The starting design is a nanobody directed at the response regulator rcp1 from Sporocytophaga. All structures and binding effects described here come from prediction, and none from a laboratory measurement.

Target sequence: MDSLIDSMVKFKNVLLVDDDYVSNFIADHLLTKLDLCENLTFCRNGDEALKYLKSAGDDFPEVIFLDINMPVMDGFEFIETFQRLNLDKKKTRIIIYTSSFSPKDLEVLKNIGFNDFIIKPLTEEKLMNVLKLFSTN

Starting nanobody: EVQLVESGGGLVQTGGSLRLSCTASGSISRFVLMGWYRQVPGTQYELVAGIDLGGGAIYEDSVKGRFTISRDNAKNTLYLQMNSLKPEDTGMYYCAGQVYAQTGRSWGQGTQVTVSS

Backbone model:
């Protein structure tokens, strides 16, 4: 596990889209401790995230952790709009990051092309497994 | 742009106590996530304690039960009460805060805590 971390590229900008304070603190702790990103940004919901992304410029994230169960604009609405915006300047990867979801949610995610997800809480192992996929690709 | 200034660090014996303060140049109610981080030179920063706008707090396992984070919105100040200090608690302590939908977080300049055996 540690050798994979040593070989990985540090991300410049990472965005968490989640209204759960505990999840945000855990993610901040792990990404900071492992020195995996320069800037971590938090948005409470999909609408706030889209506004941020439209004005981000050079700060546009390389990775987005997205909770699908959010008030205002849920994660499915965010994904649909993000794909329509065609803003892939950084080849941004969206990682679904949620406390739970039904088999129905999983089928919806697979049908729109999302197969990479993390069930909360975030752990070093879960994070490294996702980043390992970035490293192999 | 809100500035954060820490105070309250110093030299203390094992088993002693310190109270760190972080005063903001503006209203801390704008920070939805605030926390205390520490670093021993040559190591990575670690979150010591975090607090949300509603007063919910989280702690690193090694300090749980010994440290208490709190915020006083009227005084624009974040606190860290540090009890039963150990030499392993020695490090530079930083106050930091995050406003949603802004790149990065605001950091203080740090205050040194040294725990002698």

Residues are numbered sequentially along each chain, without an antibody numbering scheme. The binder's CDR3 loop lies along a target strand, where Ala101 forms a backbone hydrogen bond with target Phe42, and Tyr100 rests against target Tyr21, Phe42, Cys43 and Arg44. Binder Thr103 hydrogen-bonds to target Tyr52 and Asp59.

On a target helix, Asp28 takes a salt bridge from binder Arg105 and a hydrogen bond from binder Tyr37. Binder Leu33, Leu47 and Ile58 gather around target Phe25, while binder Asp52 meets target Tyr21.

Each variant carries replacements in the binder and is compared with the parent, the best design so far.

## Variant 1: positions 50 and 105

Do aspartate in place of Gly50 and tyrosine in place of Arg105 leave the target bound more firmly?

Result: No, far less firmly, by prediction. The parent stays.

The variant cannot be placed on the target with confidence. In the parent, Gly50 in CDR2 only grazes target Phe25, and Arg105 pairs with target Asp28. Tyrosine cannot supply that positive charge, and aspartate may be unwelcome near an aromatic ring. Either could be responsible.

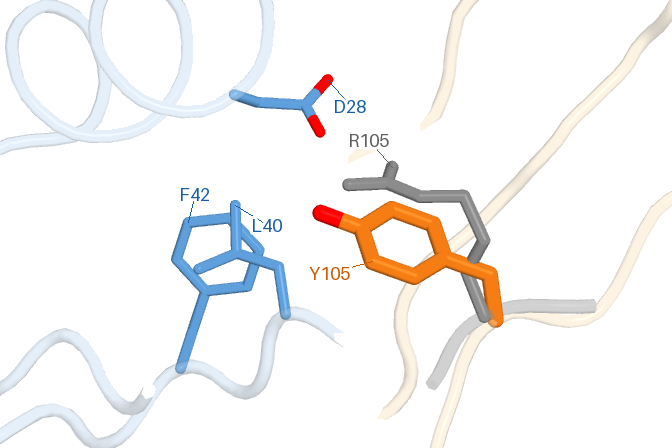
Tyrosine in place of Arg105, overlaid on the parent's pose near target Asp28, Leu40 and Phe42, with the old side chain gray, the new one orange and target residues blue. These views use one predicted model apiece and draw its polar contacts as dashes; the text goes by what most predictions agree on, which may be fewer bonds.

## Variant 2: positions 51 and 100

Do phenylalanine in place of Ile51 and glycine in place of Tyr100 make a better binder?

Result: No, the prediction is a far worse one. The parent stays.

No reliable pose emerges. Ile51 in CDR2 has little contact with target Phe25, whereas Tyr100 spans the target surface from Tyr21 to Arg44. Glycine removes that ring and loosens the loop, a plausible cause, though Phe51 may contribute.

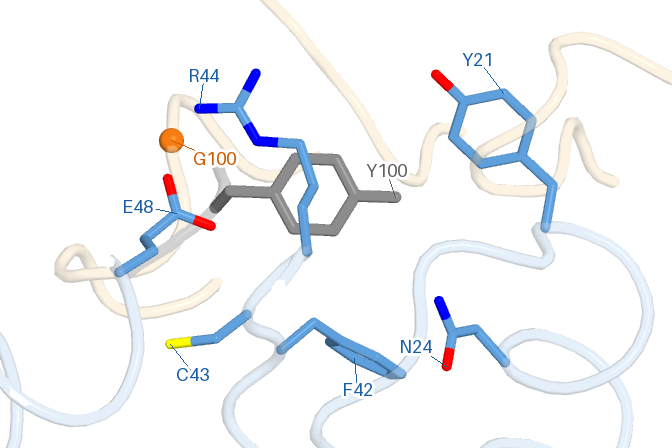
Glycine in place of Tyr100, overlaid on the parent's pose near target Tyr21, Phe42, Cys43 and Arg44.

## Variant 3: positions 32 and 104

Are phenylalanine in place of Val32 and lysine in place of Gly104 affinity-enhancing, affinity-reducing or affinity-neutral?

Result: Affinity-enhancing, as modelled. This variant becomes the parent.

Val32 in CDR1 only brushes target Tyr21, but Phe32 settles against target Phe42, which binder Leu33 leaves. Gly104 skims the target strand, while Lys104 lies against target Asn39 and hydrogen-bonds to it. Binder Gln44 also gains a hydrogen bond to target Asp35. Both new side chains turn marginal contacts into substantial ones, so either may help.

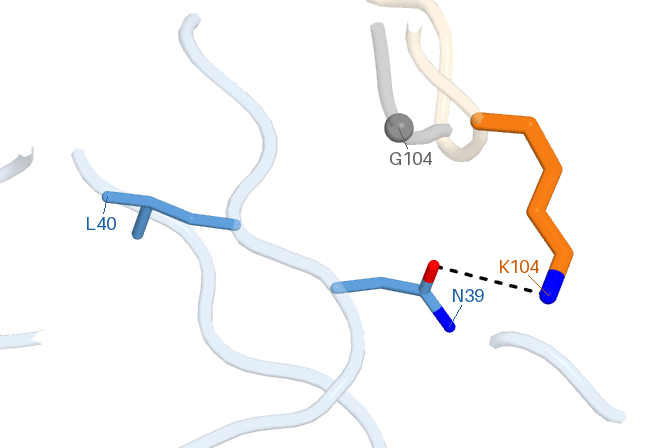
Lysine in place of Gly104, with target Asn39 and Leu40.

## Variant 4: position 98

Is the variant with tyrosine in place of Gln98 expected to bind the target worse?

Result: Yes, worse. The parent stays.

Gln98 in CDR3 rests on target Phe42. Tyrosine keeps that contact and also reaches target Asp28, forming a hydrogen bond. Elsewhere, binder Leu33 gains target Tyr21, and binder Gln44 loses its bond to target Asp35. The contacts do not clearly explain the decline, although the ring may crowd an aspartate already engaged by binder Arg105.

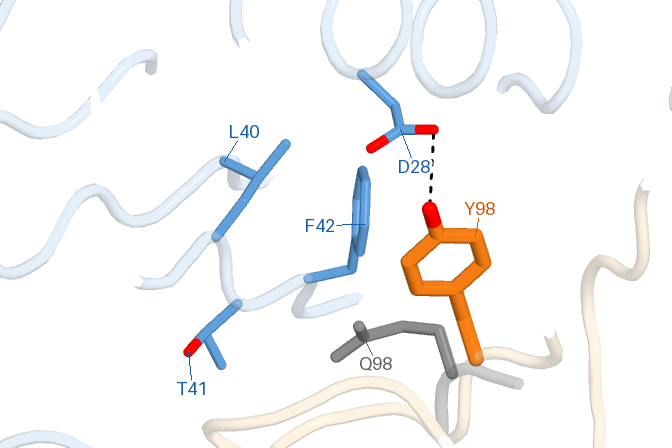
Tyrosine in place of Gln98, with target Asp28, Leu40, Thr41 and Phe42.

## Variant 5: positions 52 and 101

With serine in place of Asp52 and glutamate in place of Ala101, does the nanobody bind more tightly?

Result: No, predicted binding is far weaker. The parent stays.

The model finds no dependable arrangement. In the parent, Asp52 touches target Tyr21 and Phe25, and Ala101 nestles against target Glu48 and Tyr52 while bonding to the strand's backbone. Glutamate would bring bulk and a like charge toward Glu48, though the effect of Ser52 cannot be separated out.

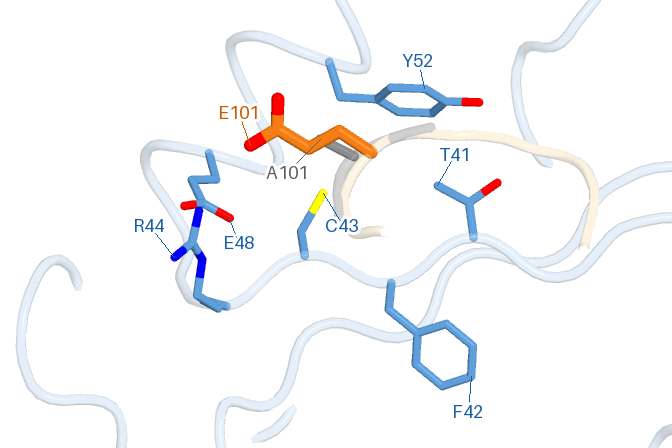
Glutamate in place of Ala101, with target Phe42, Glu48 and Tyr52.

## Variant 6: positions 100 and 102

Is the target held more firmly with arginine in place of Tyr100 and tyrosine in place of Gln102?

Result: No, the computed hold is much less firm. The parent stays.

The variant's position is uncertain. Tyr100 covers target Phe42, Cys43 and Arg44, while Gln102 hardly meets target Thr41. Arginine puts a positive charge near target Arg44 and, like glycine earlier, removes the ring. That shared loss suggests the ring matters, but both variants carry a second replacement.

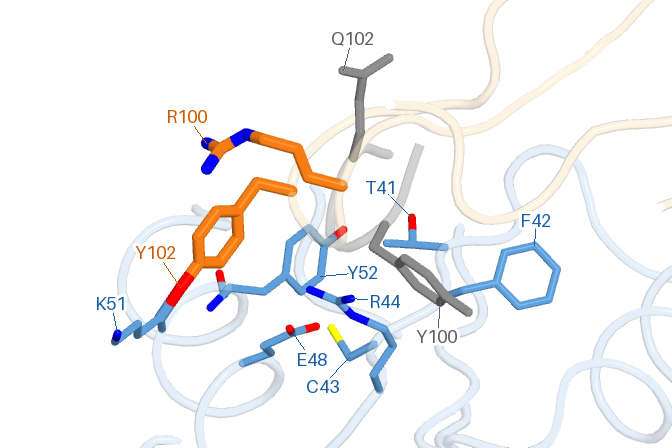
Arginine in place of Tyr100 and tyrosine in place of Gln102, with target Thr41, Phe42, Cys43 and Arg44.

## Variant 7: position 101

Does arginine in place of Ala101 improve the binder?

Result: No, it is predicted to be far worse. The parent stays.

Arginine could in principle pair with target Glu48, which the alanine touches, yet no convincing complex forms. Since variants with either charge here fare badly, size is the likelier problem. A long side chain may prevent the close approach needed for the backbone bond to target Phe42.

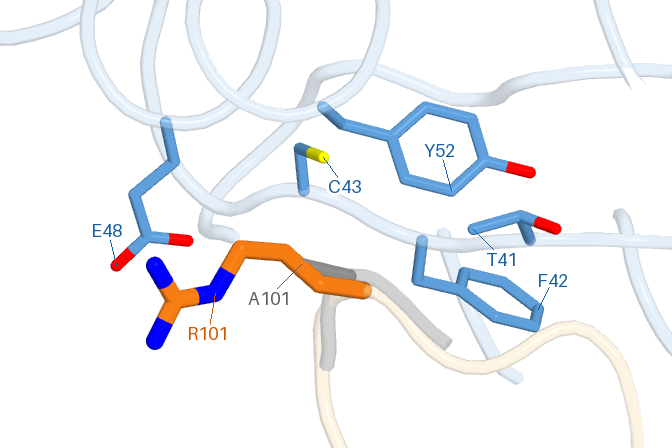
Arginine in place of Ala101, with target Phe42, Glu48 and Tyr52.

## Variant 8: position 58

Does serine in place of Ile58 enhance affinity, reduce it or leave it alone?

Result: It enhances predicted affinity. This variant becomes the parent.

Ile58 in CDR2 leans on target Phe25, and serine touches both Phe25 and Tyr21. Binder Leu33 shifts from target Phe25 to Tyr21, binder Leu47 gains contact with target Phe25 and Asp28, and binder Gln44 loses its bond to target Asp35. Removing the branched isoleucine may let this face settle better against the helix.

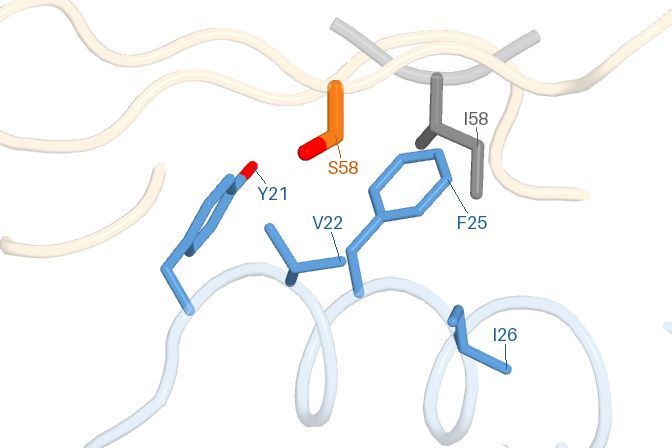
Serine in place of Ile58, with target Tyr21, Val22, Phe25 and Ile26.

## Variant 9: position 58

Will the variant with arginine in place of Ser58 bind worse?

Result: No, about equally in the model. The parent stays.

Arginine keeps serine's contacts with target Tyr21 and Phe25 and adds Val22, while binder Tyr100 loses touch with target Glu48. A long side chain fits here, so smallness alone is unlikely to explain serine's advantage over isoleucine.

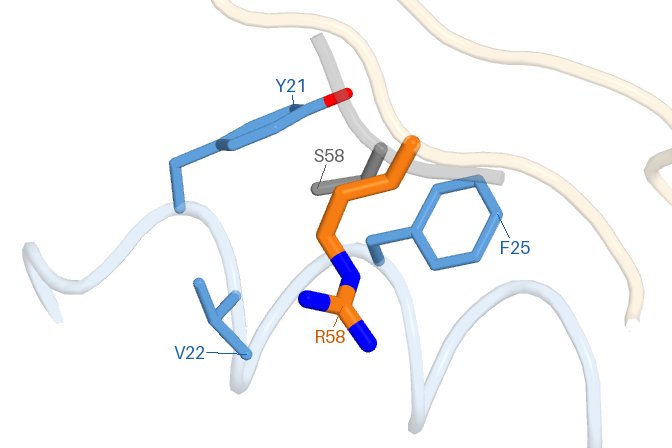
Arginine in place of Ser58, with target Tyr21, Val22 and Phe25.

## Variant 10: positions 98 and 103

Do tryptophan in place of Gln98 and serine in place of Thr103 tighten binding?

Result: No, binding is expected to be much weaker. The parent stays.

No trustworthy pose is found. Tryptophan, like tyrosine earlier, may be too bulky where Gln98 meets target Phe42. Serine keeps the hydroxyl that Thr103 offers target Tyr52 and Asp59, but lacks the methyl group that may help seat it by target Asn39. The two effects cannot be told apart.

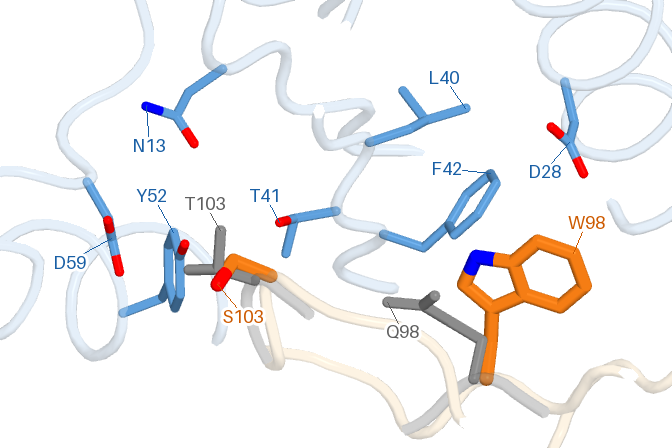
Tryptophan in place of Gln98 and serine in place of Thr103, with target Asp28, Phe42, Tyr52 and Asp59.

## Variant 11: positions 50 and 105

Do alanine in place of Gly50 and tyrosine in place of Arg105 give a firmer hold on the target?

Result: No, a far looser one is predicted. The parent stays.

The binder has no well-defined placement. In this parent, Gly50 hydrogen-bonds through its backbone to target Tyr21, and Arg105 still pairs with target Asp28. A large drop even with mild alanine points toward the lost salt bridge, although position 50 might tolerate only glycine.

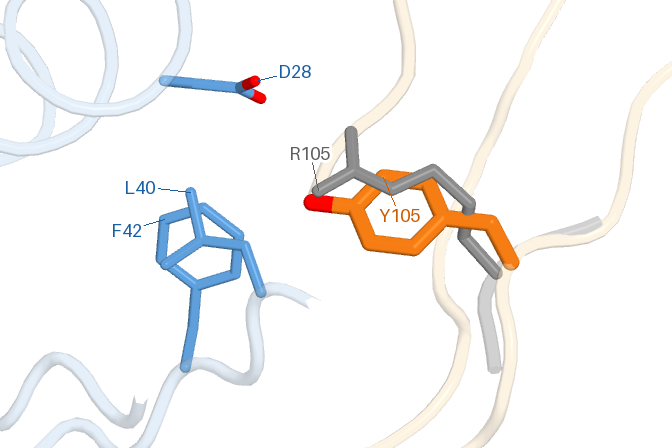
Tyrosine in place of Arg105, overlaid on the parent's pose near target Asp28, Leu40 and Phe42.

## Variant 12: position 58

Does tyrosine in place of Ser58 make a better binder?

Result: No, it is about the same by prediction. The parent stays.

Tyrosine keeps target Phe25 but trades Tyr21 for Ile26. Binder Leu33 moves from target Tyr21 to Phe25 and Phe42, and binder Gly50 and Ile51 lose their backbone bonds to target Tyr21. The gains and losses may cancel. Serine, arginine and tyrosine all carry a polar group, which may suit this spot better than isoleucine's hydrocarbon.

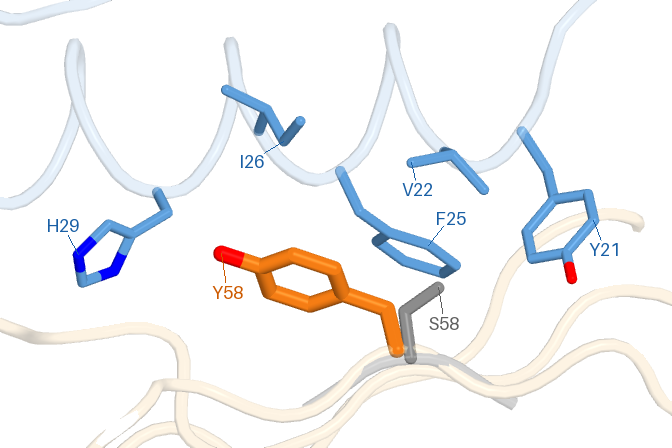
Tyrosine in place of Ser58, with target Tyr21, Phe25 and Ile26.

## Variant 13: position 51

Is leucine in place of Ile51 favorable, unfavorable or neutral for affinity?

Result: Neutral, as computed. The parent stays.

Both residues hydrogen-bond to target Tyr21 through the backbone. That bond does not use the side chain, which probably explains why a similar hydrophobic residue serves equally well.

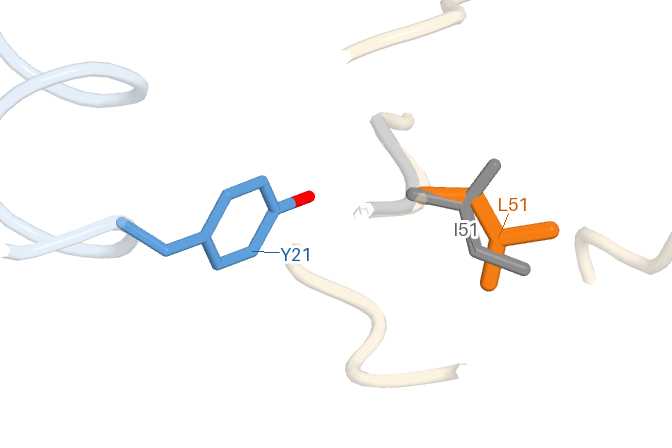
Leucine in place of Ile51, with target Tyr21.

## Variant 14: positions 52 and 56

Is binding worse with phenylalanine in place of Asp52 and asparagine in place of Gly56?

Result: No, it is predicted to be better. This variant becomes the parent.

In the previous parent, Asp52 touches target Tyr21. Phenylalanine meets both Tyr21 and Phe25, a natural match among aromatic rings. Asn56, like the glycine, only grazes target Tyr21. Binder Leu33 loses contact with that tyrosine, and binder Gly50 and Ile51 lose their backbone bonds to it. The new ring is the more visible change, but neither replacement is tested alone.

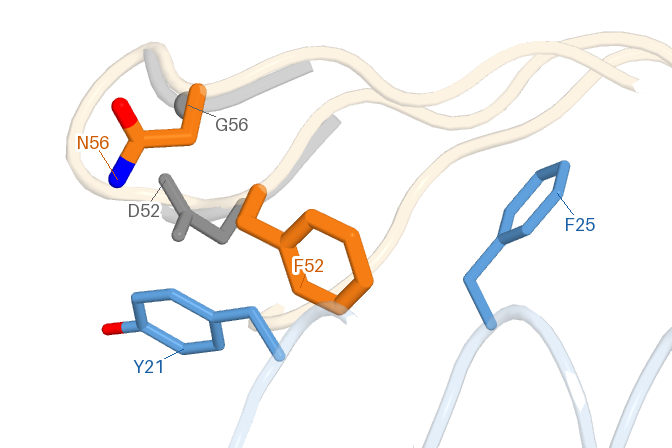
Phenylalanine in place of Asp52 and asparagine in place of Gly56, with target Tyr21 and Phe25.

## Variant 15: positions 52 and 104

Does the nanobody bind more tightly with aspartate in place of Phe52 and glycine in place of Lys104?

Result: No, predicted binding is essentially unchanged. The parent stays.

Asp52 keeps target Tyr21 but gives up Phe25, and Gly104 loses the hydrogen bond to target Asn39. Meanwhile, binder Leu33, Gly50 and Ile51 regain their contacts with target Tyr21, which may compensate. Neither Phe52 nor Lys104 appears indispensable, so Phe32 and Asn56 may have contributed to the earlier gains.

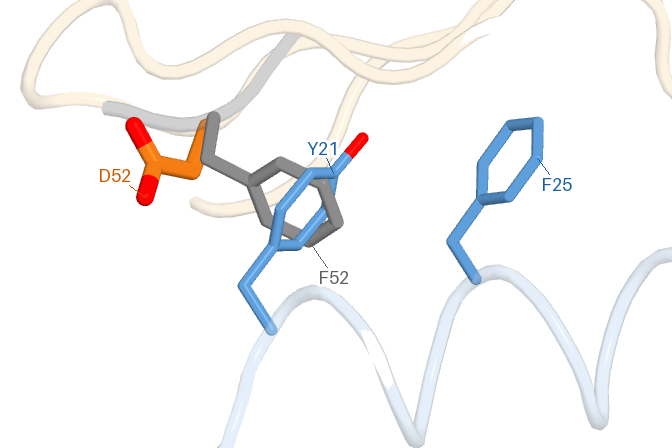
Aspartate in place of Phe52, with target Tyr21 and Phe25.

## The resulting design

The best design overall is variant 14, which carries Phe32, Phe52, Asn56, Ser58 and Lys104. Its interface is modelled with confidence, and it is predicted to bind far better than the start.

Final nanobody: EVQLVESGGGLVQTGGSLRLSCTASGSISRFFLMGWYRQVPGTQYELVAGIFLGGNASYEDSVKGRFTISRDNAKNTLYLQMNSLKPEDTGMYYCAGQVYAQTKRSWGQGTQVTVSS

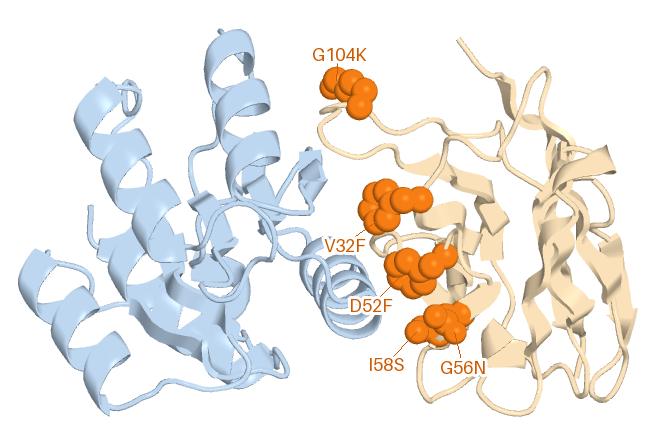
The whole final complex, with the target pale blue, the binder pale orange and side chains that differ from the start shown as orange spheres.

## What this target wants

Along the target strand, the predictions favor a closely fitted CDR3. The clearest preference is for a small residue at binder position 101, whose backbone bonds to target Phe42. Evidence from paired replacements also supports keeping aromatic Tyr100, Thr103 beside target Tyr52 and Asp59, and positively charged Arg105 opposite target Asp28. Phe32 and Gln98 add contact with target Phe42, while Lys104 seems optional.

On the target helix, the predictions allow more variety around Tyr21 and Phe25. Binder position 58 does better with serine than isoleucine and also accepts arginine or tyrosine. Position 51 takes isoleucine or leucine, and position 52 can be phenylalanine or aspartate, depending on the rest of the design. Binder Tyr37 and Leu47 support this face from the framework, though neither is varied.

The predictions argue against long, charged side chains at binder position 101 and large rings at 98. More tentatively, they discourage replacing Gly50, removing the ring at 100 or losing the charge at 105.